# Reading a Nanobody Interface on a Fish S100 Protein

## The site and the starting design

A single cysteine, on a helix of the target, is the residue to watch here: in the starting model, four different binder side chains press against it. The target is Protein S100 from Neopterygii, a large group of ray-finned fishes, and S100 proteins are small calcium-binding proteins.

Target sequence: MSDMNQLETAMVLLMQTFDKYAAGQGNRDALTQAEAKTLLEKELPGLIKASKNPEKVEEMLKSLDLNGDKEIDFSEFMVLVNCVACNFREVLMN

The binder is a nanobody, a single antibody domain that makes most of its contacts through three loops, CDR1, CDR2 and CDR3. Residues are numbered sequentially along each chain as shown, not by an antibody scheme.

Starting design: QVQLQESGGGLVQAGDSLRLSCTTSGSGFSVQEDGWFRQAPGEEREFGASIFSYGGTKYADSVKGRFTISRDNAKNTVYLQMNSLKAEDTAVYYCAALVMLRGGIYTLGRYWGQGTQVTVSS

In silico complex, binder last:
């Protein structure tokens, strides 16, 4: 069995993190808005503190749901990941 | 600030094809997802298709197999190729974008174009 490299490990960790919080529904591959908020609170607490208020977190999560189904599937979770990663890079490089 | 501009609508006959374009303009922005929606008179605006910045696509069942969404990242332009058009495709077509501005993730928001009319005669 081959060892995973660093990038492959990061991809698996993202998948596992999503699954951990989506599993609260039992049989769905999507996060509710509440589960997504909990994911942020537990896994990205610095992001929550940087918001300065809970309304901004909720507004951001609503924006991710472009098609309006009130859930965040894995594809939409990856948009969140992209936005967070890009923000981290911008801050660290500037 | 961020503006979306649709083009390519018009009058066509059933069975024809048409390509819509939507260009996102402004400064200090990053498009995360583009989508096309449509609204027939007296009806609610309905989702048609979307494309993520990383290339994944979604389609409503009503347009699967007939419409194709694509994107030119260099031009910040999203396209909707509409084939085998039917009278029921008559609607105003709106593009939408999920955009992040400078200032981080809490600037993430939805932006809409003005709409472009597509009319399909039988």
């Amino acid at each position: 069995m081959s060892d995973m490299n660093q990038l492959e490990t990061a991809m698996v960790l993202l998948m596992q993190t999503f699954d951990k919080y989506a599993a609260g529904q039992g049989n769905r591959d999507a996060l509710t808005q509440a589960e997504a908020k909990t994911l942020l609170e537990k896994e990205l607490p610095g992001l929550i503190k940087a918001s300065k208020n809970p309304e901004k977190v909720e507004e951001m999560l609503k924006s991710l749901d472009l098609n309006g189904d009130k859930e965040i599937d894995f594809s939409e979770f990856m948009v969140l990941v992209n936005c967070v990663a890009c923000n981290f890079r911008e801050v660290l490089m500037n | 600030q961020v503006q979306l501009q649709e083009s390519g609508g018009g009058l066509v006959q059933a069975g024809d094809s048409l390509r819509l374009s939507c260009t996102t303009s402004g400064s200090g922005f990053s498009v995360q997802e583009d989508g096309w929606f449509r609204q027939a008179p007296g009806e609610e605006r309905e989702f048609g298709a979307s494309i993520f910045s990383y290339g994944g696509t979604k389609y409503a069942d009503s347009v699967k197999g007939r419409f194709t969404i694509s994107r030119d990242n260099a031009k910040n332009t999203v396209y909707l190729q509409m084939n085998s058009l039917k009278a029921e495709d008559t609607a105003v077509y709106y593009c939408a974008a999920l955009v992040m501005l400078r200032g981080g993730i809490y600037t993430l928001g939805r932006y809409w174009g003005q709409g472009t009319q597509v009319t399909v005669s039988s």

The cysteine is the target's C83. Around it lie greasy residues (M60, L64, L66, V79), and along one side sit the acids D73 and E76. In the starting model, the binder's Q32, M100, I105 and L108 pack against C83, while its K58 forms salt bridges with D73 and E76.

Everything here is computed, structures and outcomes alike: a model's scoring of the predicted interface, not a laboratory test, decides each label. Each variant is built on the best design so far and compared with it.

## CDR3 beside N87

Q: How does G104->S, in CDR3, change predicted affinity for the target?

A: It probably raises it, and S104 is carried forward. The contacts leave most of this unexplained. G104 only grazes the target's N87, and S104 has no steady contact at all. The one recorded gain is nearby, where the binder's Y106 now also packs against the target's E90.

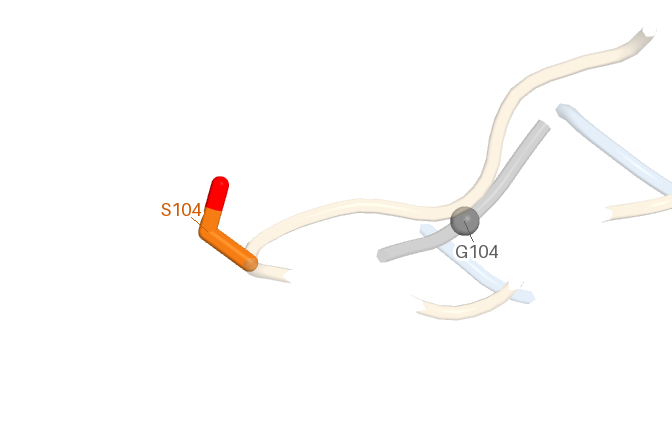
Close-up of G104->S, with the old side chain in gray and the new one in orange; no target residue, which would be blue, is close enough to be drawn. Only one of the repeated predictions is pictured each time, with dashes for its possible hydrogen bonds; the text goes by what most predictions agree on, which may be fewer bonds.

## CDR1 around L66 and E76

Q: Could I trouble you to assess whether E33->H/D34->T/R110->T turns this into a better or a worse binder, by prediction?

A: A better binder, as modelled, and all three mutations are carried forward. E33 packs on the target's L66 but sits close to E76, another negative charge. H33 keeps the L66 contact without that clash of charges, which may help. T34 lightly touches L66. R110 gives up its packing on S63 and L66 and its hydrogen bond to the backbone of D65, leaving T110 with only light contacts. The three mutations arrive together, so none can claim the credit.

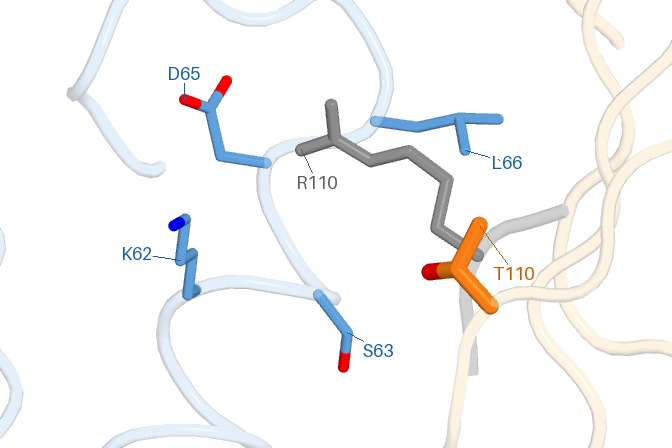
Close-up of R110->T, with the target's K62, S63, D65 and L66.

Q: How would predicted binding shift if the binder took on Q32->E/H33->R/G103->S?

A: It would likely weaken, so the best design so far stays as it is. R33 still packs on the target's L66 and gains a salt bridge with E76, but K58 loses its own salt bridge with that same acid. One attraction seems to replace another, with no clear profit. E32 keeps the hydrogen bond to N82 and loses the packing on C83, while S103 loses G103's light contacts with C86, N87 and E90. Which mutation does the harm is not separable.

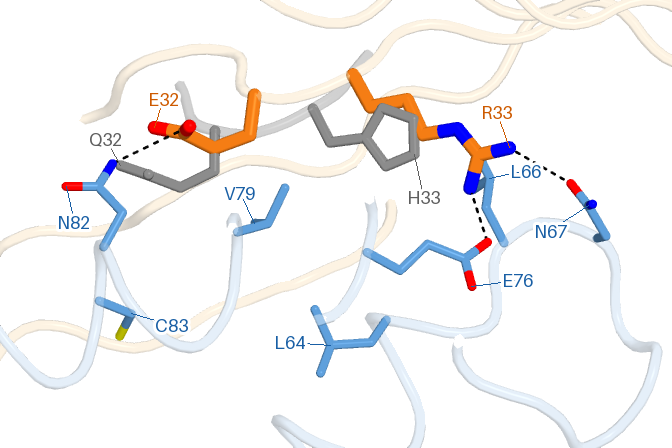
Close-up of Q32->E/H33->R, with the target's L64, L66, N67, E76, V79, N82 and C83.

## CDR2 by S75 and the greasy side of CDR3

Q: Does G56->V give this binder better predicted affinity than the best design so far has?

A: No, about equal affinity is expected, and G56 stays. G56, in CDR2, has no steady contact with the target, and V56 merely brushes S75. A small greasy side chain at the rim probably has too little to hold on to. A new backbone-to-backbone hydrogen bond between the binder's G103 and the target's N87 does not shift the verdict either.

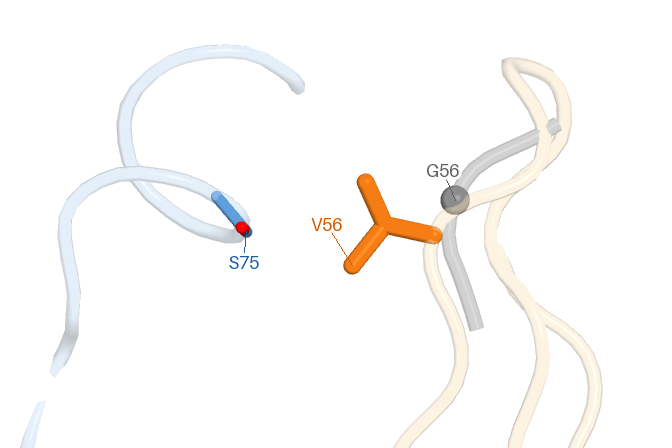
Close-up of G56->V, with the target's S75.

Q: Label the L98->Q/M100->D/T110->L variant as gain, loss or neutral with respect to predicted binding.

A: Loss, and a large one; the variant is set aside. In the best design so far, L98 packs on the target's S63 and L64, and M100 on C83 and C86. The variant puts a polar and a charged side chain in their place, which suits a greasy surface poorly and may be why the model can no longer place the binder with confidence. T110->L comes along too, so the blame cannot be divided.

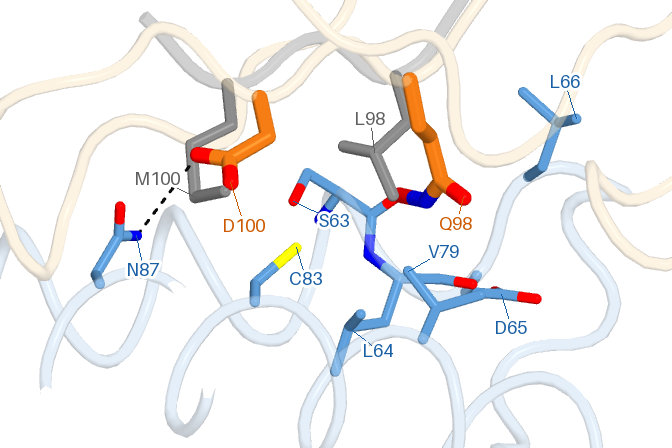
Close-up of L98->Q/M100->D, with the target's S63, L64, D65, L66, V79, C83 and N87.

Q: How does Q32->N/K58->I/T110->W change predicted affinity for the target?

A: It probably lowers it severely, and none of the three is kept. Before the change, Q32 hydrogen-bonds to the target's N82 and packs on V79 and C83, while K58 holds salt bridges with D73 and E76. I58 has no charge to offer those acids, a likely part of the cost. The model finds no trustworthy placement for this variant, so its new contacts cannot be read, and the roles of N32 and W110 stay open.

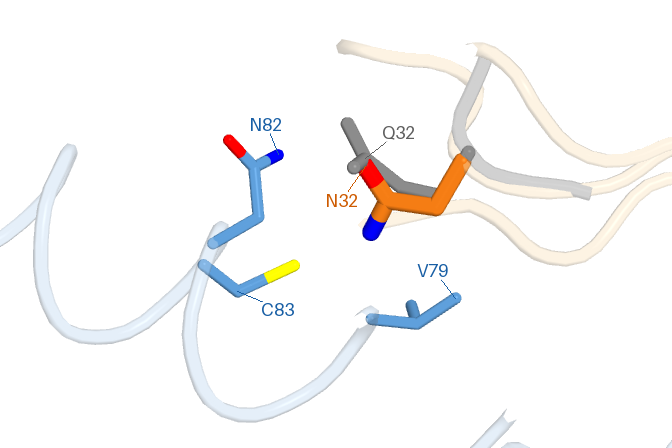
Close-up of Q32->N, laid onto the earlier design's pose, with the target's V79, N82 and C83.

## CDR3 across M60, C83 and L47

Q: Could I trouble you to assess whether R102->H/S104->G/L108->F makes a better or a worse binder, by prediction?

A: Neither; it is expected to stay comparable, and the best design so far is unchanged. L108 packs on the target's M60 and C83. The larger F108 reaches L64, V79 and L80 as well, but I105 loses its packing on L47 and M60, so the gains may simply be offset. H102 loses a faint contact with E90. Returning position 104 to glycine costs nothing visible in this company, a caution against reading too much into S104.

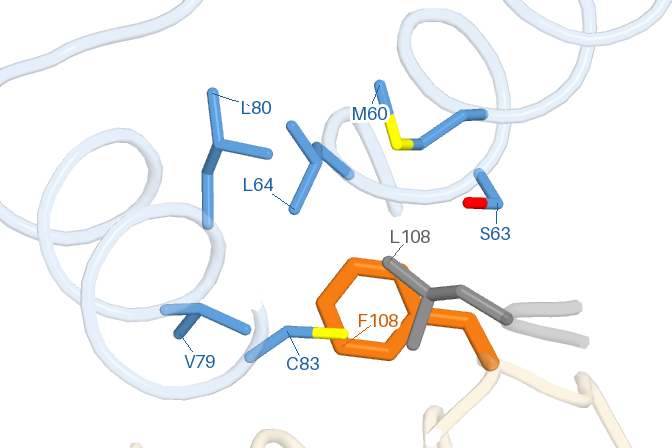
Close-up of L108->F, with the target's M60, S63, L64, V79, L80 and C83.

Q: How would predicted binding to the target shift if the binder took on Y106->N?

A: It would likely weaken, and Y106 stays. This mutation stands alone, so the loss belongs to it. The side chain of Y106 hydrogen-bonds to the backbone of the target's L47, and its ring packs on L47, A50 and S51. N106 makes no steady contact. Asparagine is smaller and has no aromatic ring, so it probably cannot cover the same surface.

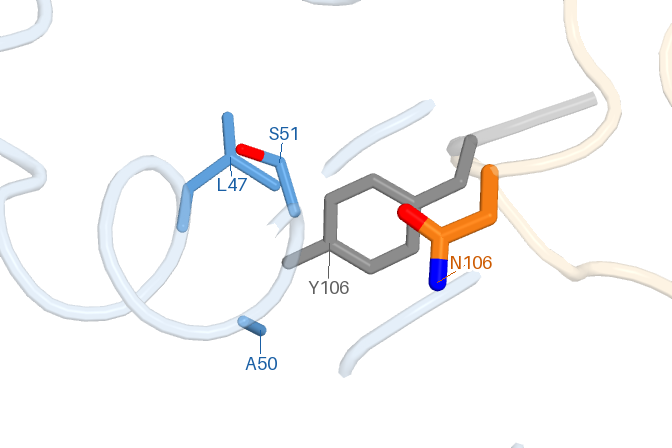
Close-up of Y106->N, with the target's L47, A50 and S51.

Q: Does R102->N give better predicted affinity than the best design so far has?

A: No, about equal affinity is predicted, and R102 remains. Arginine could in principle pair with the target's E90, but in the current model it only skims that acid, and N102 does not touch the target steadily. Removing a positive charge that is barely engaged probably gives up little.

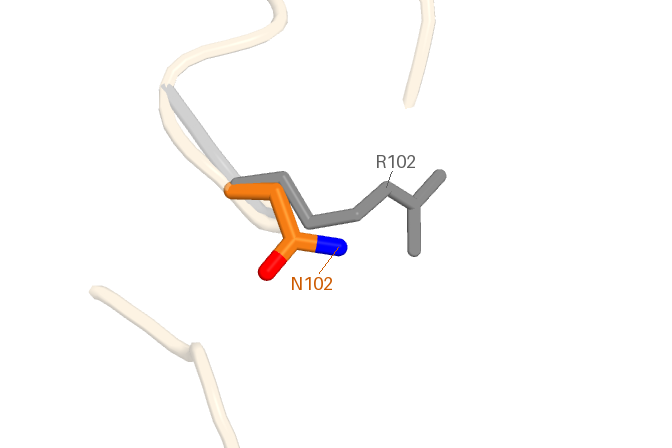
Close-up of R102->N; no target residue is close enough to be drawn.

## CDR1 at L66 and CDR3 at N87

Q: Label the T34->S variant as gain, loss or neutral with respect to predicted binding.

A: Neutral, so T34 stays. Threonine and serine are both small and carry a hydroxyl; they differ by one methyl group. Either one touches the target's L66 only lightly, so the missing methyl probably matters little.

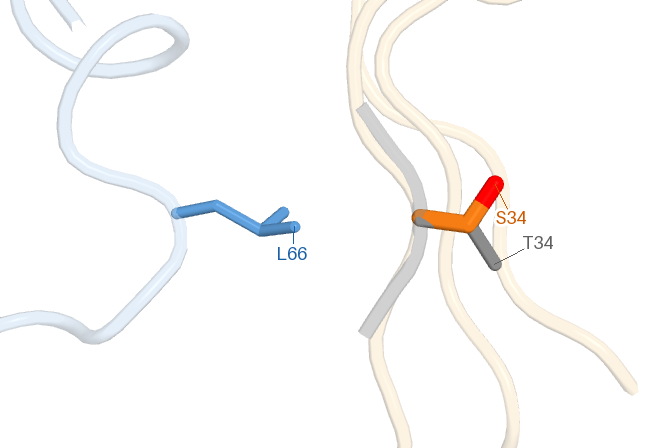
Close-up of T34->S, with the target's L66.

Q: How does I105->S change predicted affinity for the target?

A: It probably leaves it unchanged, and I105 stays. The contact list alone might suggest otherwise: I105 packs on the target's L47, M60, C83, V84 and N87, and its backbone hydrogen-bonds to N87, whereas S105 only grazes N87. But Y106 moves in the model. It leaves L47, packs on C86 and N87, and makes its own backbone hydrogen bond to N87. That shift may make up for what the small, polar serine gives away.

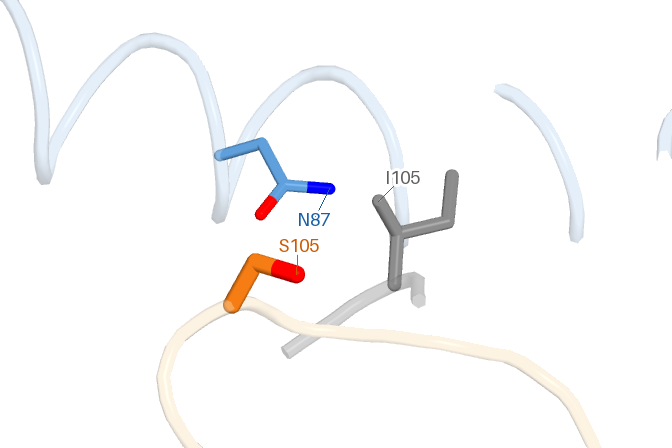
Close-up of I105->S, the old binder laid onto the new pose, with the target's N87.

## CDR2 at S75, V79 and N67

Q: Could I trouble you to assess whether S50->L/F52->L/I105->E makes a better or a worse binder, by prediction?

A: A much worse binder, as modelled, and the variant is dropped. F52 packs on the target's S75, E76 and V79; L52, which has no aromatic ring, only brushes S75. E105 swaps greasy packing for hydrogen bonds to N53 and to the backbone of K52. L50 gains packing on L66. Since I105->S alone is predicted to be harmless, lost packing at 105 is probably not the whole story, but the three mutations cannot be told apart.

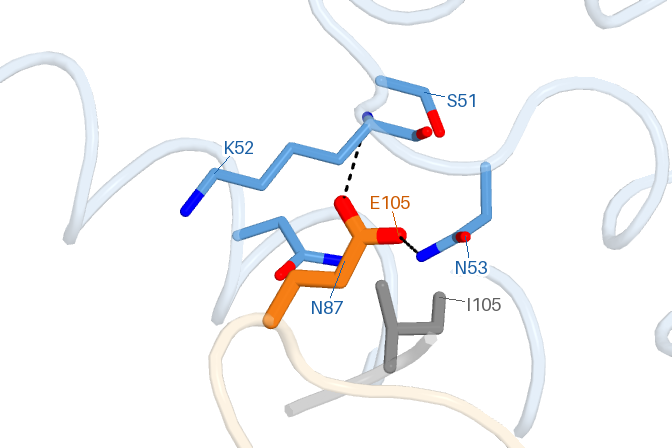
Close-up of I105->E, the old binder laid onto the new pose, with the target's S51, K52, N53 and N87.

Q: How would predicted binding shift if the binder took on H33->Y/Y54->Q/G103->R?

A: It would likely weaken a great deal, and the best design so far stands. H33 packs on the target's L66, the side chain of Y54 hydrogen-bonds to the backbone of S75, and G103 lies lightly against C86, N87 and E90. With all three replaced, the modelled pose is too uncertain to interpret. Q54 lacks an aromatic ring and R103 is far bulkier than glycine; either could contribute, and neither is isolated.

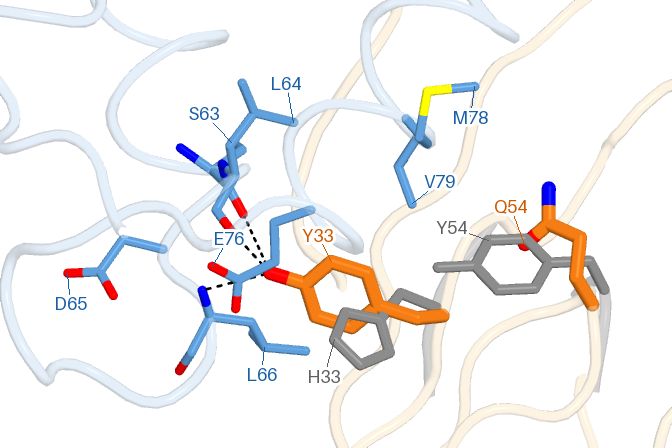
Close-up of H33->Y/Y54->Q, with the target's S63, L64, D65, L66, E76, M78 and V79.

Q: Does S50->D give this binder better predicted affinity than the best design so far has?

A: No, far poorer affinity is predicted, and S50 stays. This is a single mutation, so the drop is its own. Yet the contacts hardly explain it: S50 has no steady contact, D50 lightly touches the target's N67, and F37 even gains packing there. Aspartate is larger than serine and charged, and the position may tolerate neither change.

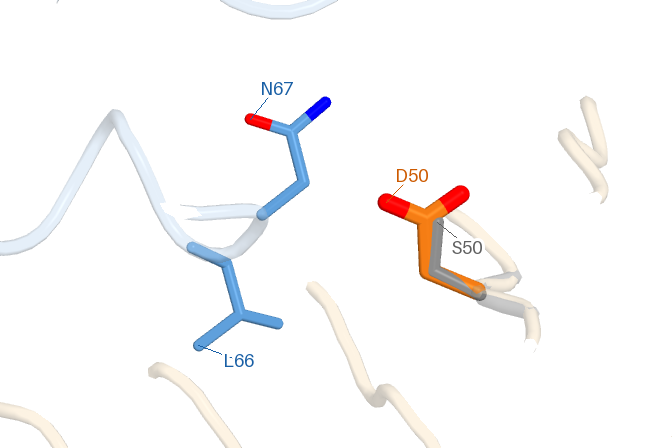
Close-up of S50->D, with the target's L66 and N67.

## CDR3 from S104 to G109, and CDR2 at S75

Q: Label the S104->L variant as gain, loss or neutral with respect to predicted binding.

A: Neutral; S104 is retained. L104 is greasier and larger, but it finds no steady contact, so its extra surface probably goes unused. Around it, Y106 turns to the target's C86 and N87 and M100 gains packing on N82, while I105 leaves L47 and M60 and Q32 leaves C83.

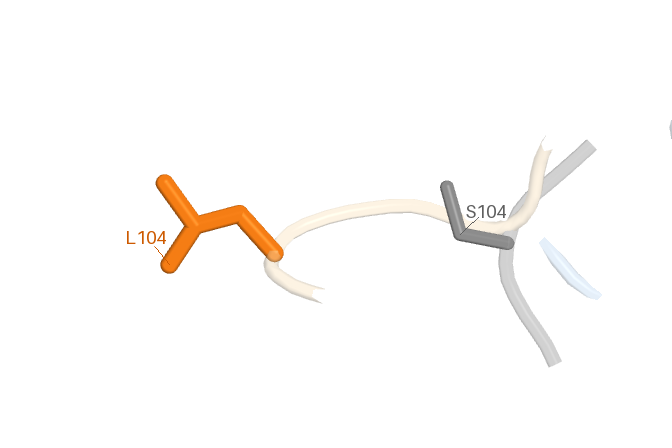
Close-up of S104->L, the old binder laid onto the new pose; no target residue is close enough to be drawn.

Q: How does G109->D change predicted affinity for the target?

A: It probably leaves it unchanged, and G109 stays. Glycine and aspartate both touch the target's S63 only faintly, so the added charge probably has no close partner. The neighbours rearrange much as they do with L104, again without a predicted benefit.

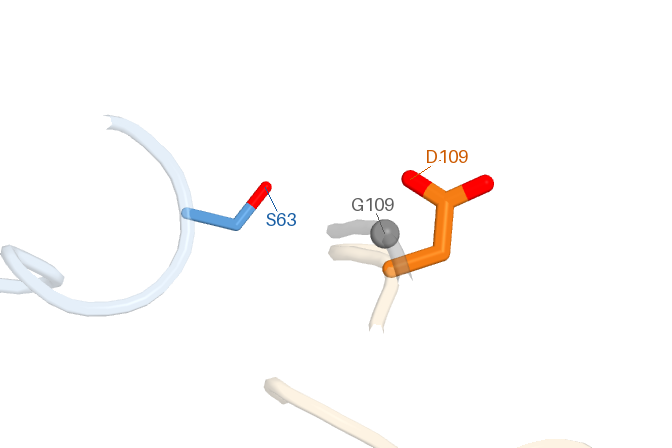
Close-up of G109->D, with the target's S63.

Q: Could I trouble you to assess whether Y54->F/S104->P makes a better or a worse binder, by prediction?

A: A better binder, as modelled, and both mutations are carried forward. F54 lacks the hydroxyl of tyrosine, so the hydrogen bond to the backbone of the target's S75 goes, but the ring now packs on S75. Keeping an aromatic ring there may matter more than keeping the hydroxyl. P104 has no steady contact. L108 gains packing on L64, and Y106 adds C86 and a backbone hydrogen bond to N87. The two mutations are not separated, so the credit is shared.

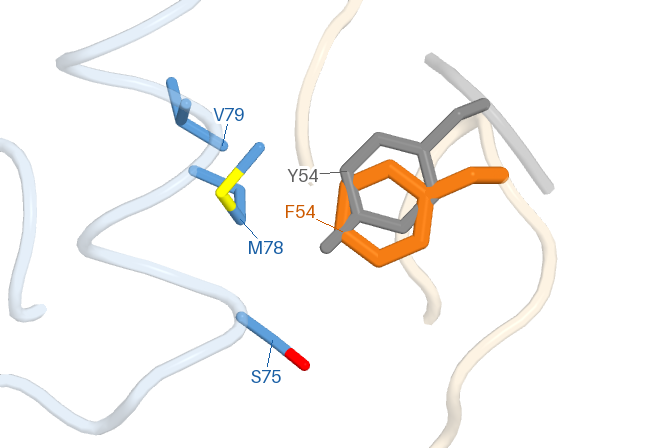
Close-up of Y54->F, with the target's S75, M78 and V79.

## The final complex

That last variant is the overall best. Relative to the start it carries E33->H, D34->T, Y54->F, G104->P and R110->T, and it is predicted to bind far better, though the model is only moderately confident of the interface.

Final design: QVQLQESGGGLVQAGDSLRLSCTTSGSGFSVQHTGWFRQAPGEEREFGASIFSFGGTKYADSVKGRFTISRDNAKNTVYLQMNSLKAEDTAVYYCAALVMLRGPIYTLGTYWGQGTQVTVSS

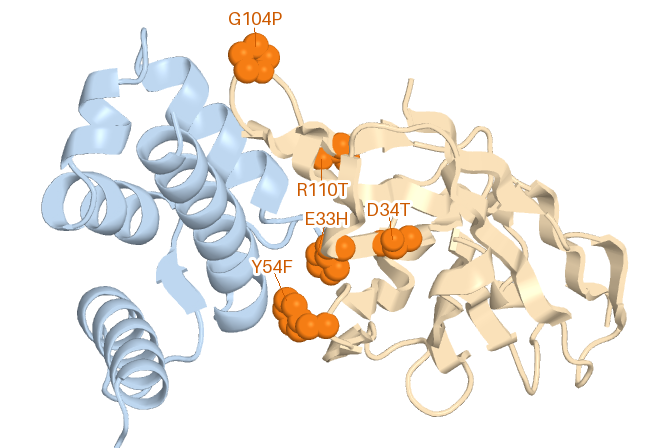
The whole final complex, target in pale blue and binder in pale orange, with the side chains that differ from the start as orange spheres.

## What this target wants from a binder

The predictions favor a greasy CDR3 surface over the target's C83 and its neighbours. L98, M100 and L108 supply it in the final model. Polar or charged replacements at 98 and 100 come with a large predicted loss, though only as part of a group; at 108, phenylalanine appears as acceptable as leucine, also in company.

Y106 has the clearest case, because its replacement by asparagine was tried alone. An aromatic residue looks valuable there, whether it lies against L47 or turns to C86, N87 and E90. I105, despite its many early contacts, seems replaceable by serine.

In CDR2, the models favor aromatic rings at 52 and 54, near S75 and V79, and a positive charge at 58 facing D73 and E76. The evidence for each comes from grouped mutations. Position 50 is best left as serine: aspartate alone is predicted to be very costly, and leucine fares no better in a group.

In CDR1, Q32 is worth keeping for N82, and an uncharged or weakly charged side chain such as histidine suits position 33, over L66 and near E76. Glutamate, arginine and tyrosine all sit in less favored designs, but never as the only difference.

Positions 34, 56, 102 and 109 touch the target lightly or not at all, and the changes tried there matter little. Position 104 also lacks firm contacts, yet it features in two predicted improvements, and the contacts do not say why. At 110, threonine belongs to the best design, while the bulkier leucine and tryptophan appear only in variants that fall far behind. What to avoid, then, is polarity on the greasy patch, loss of the charge facing the acids, and any change at position 50 made on the strength of its sparse contacts.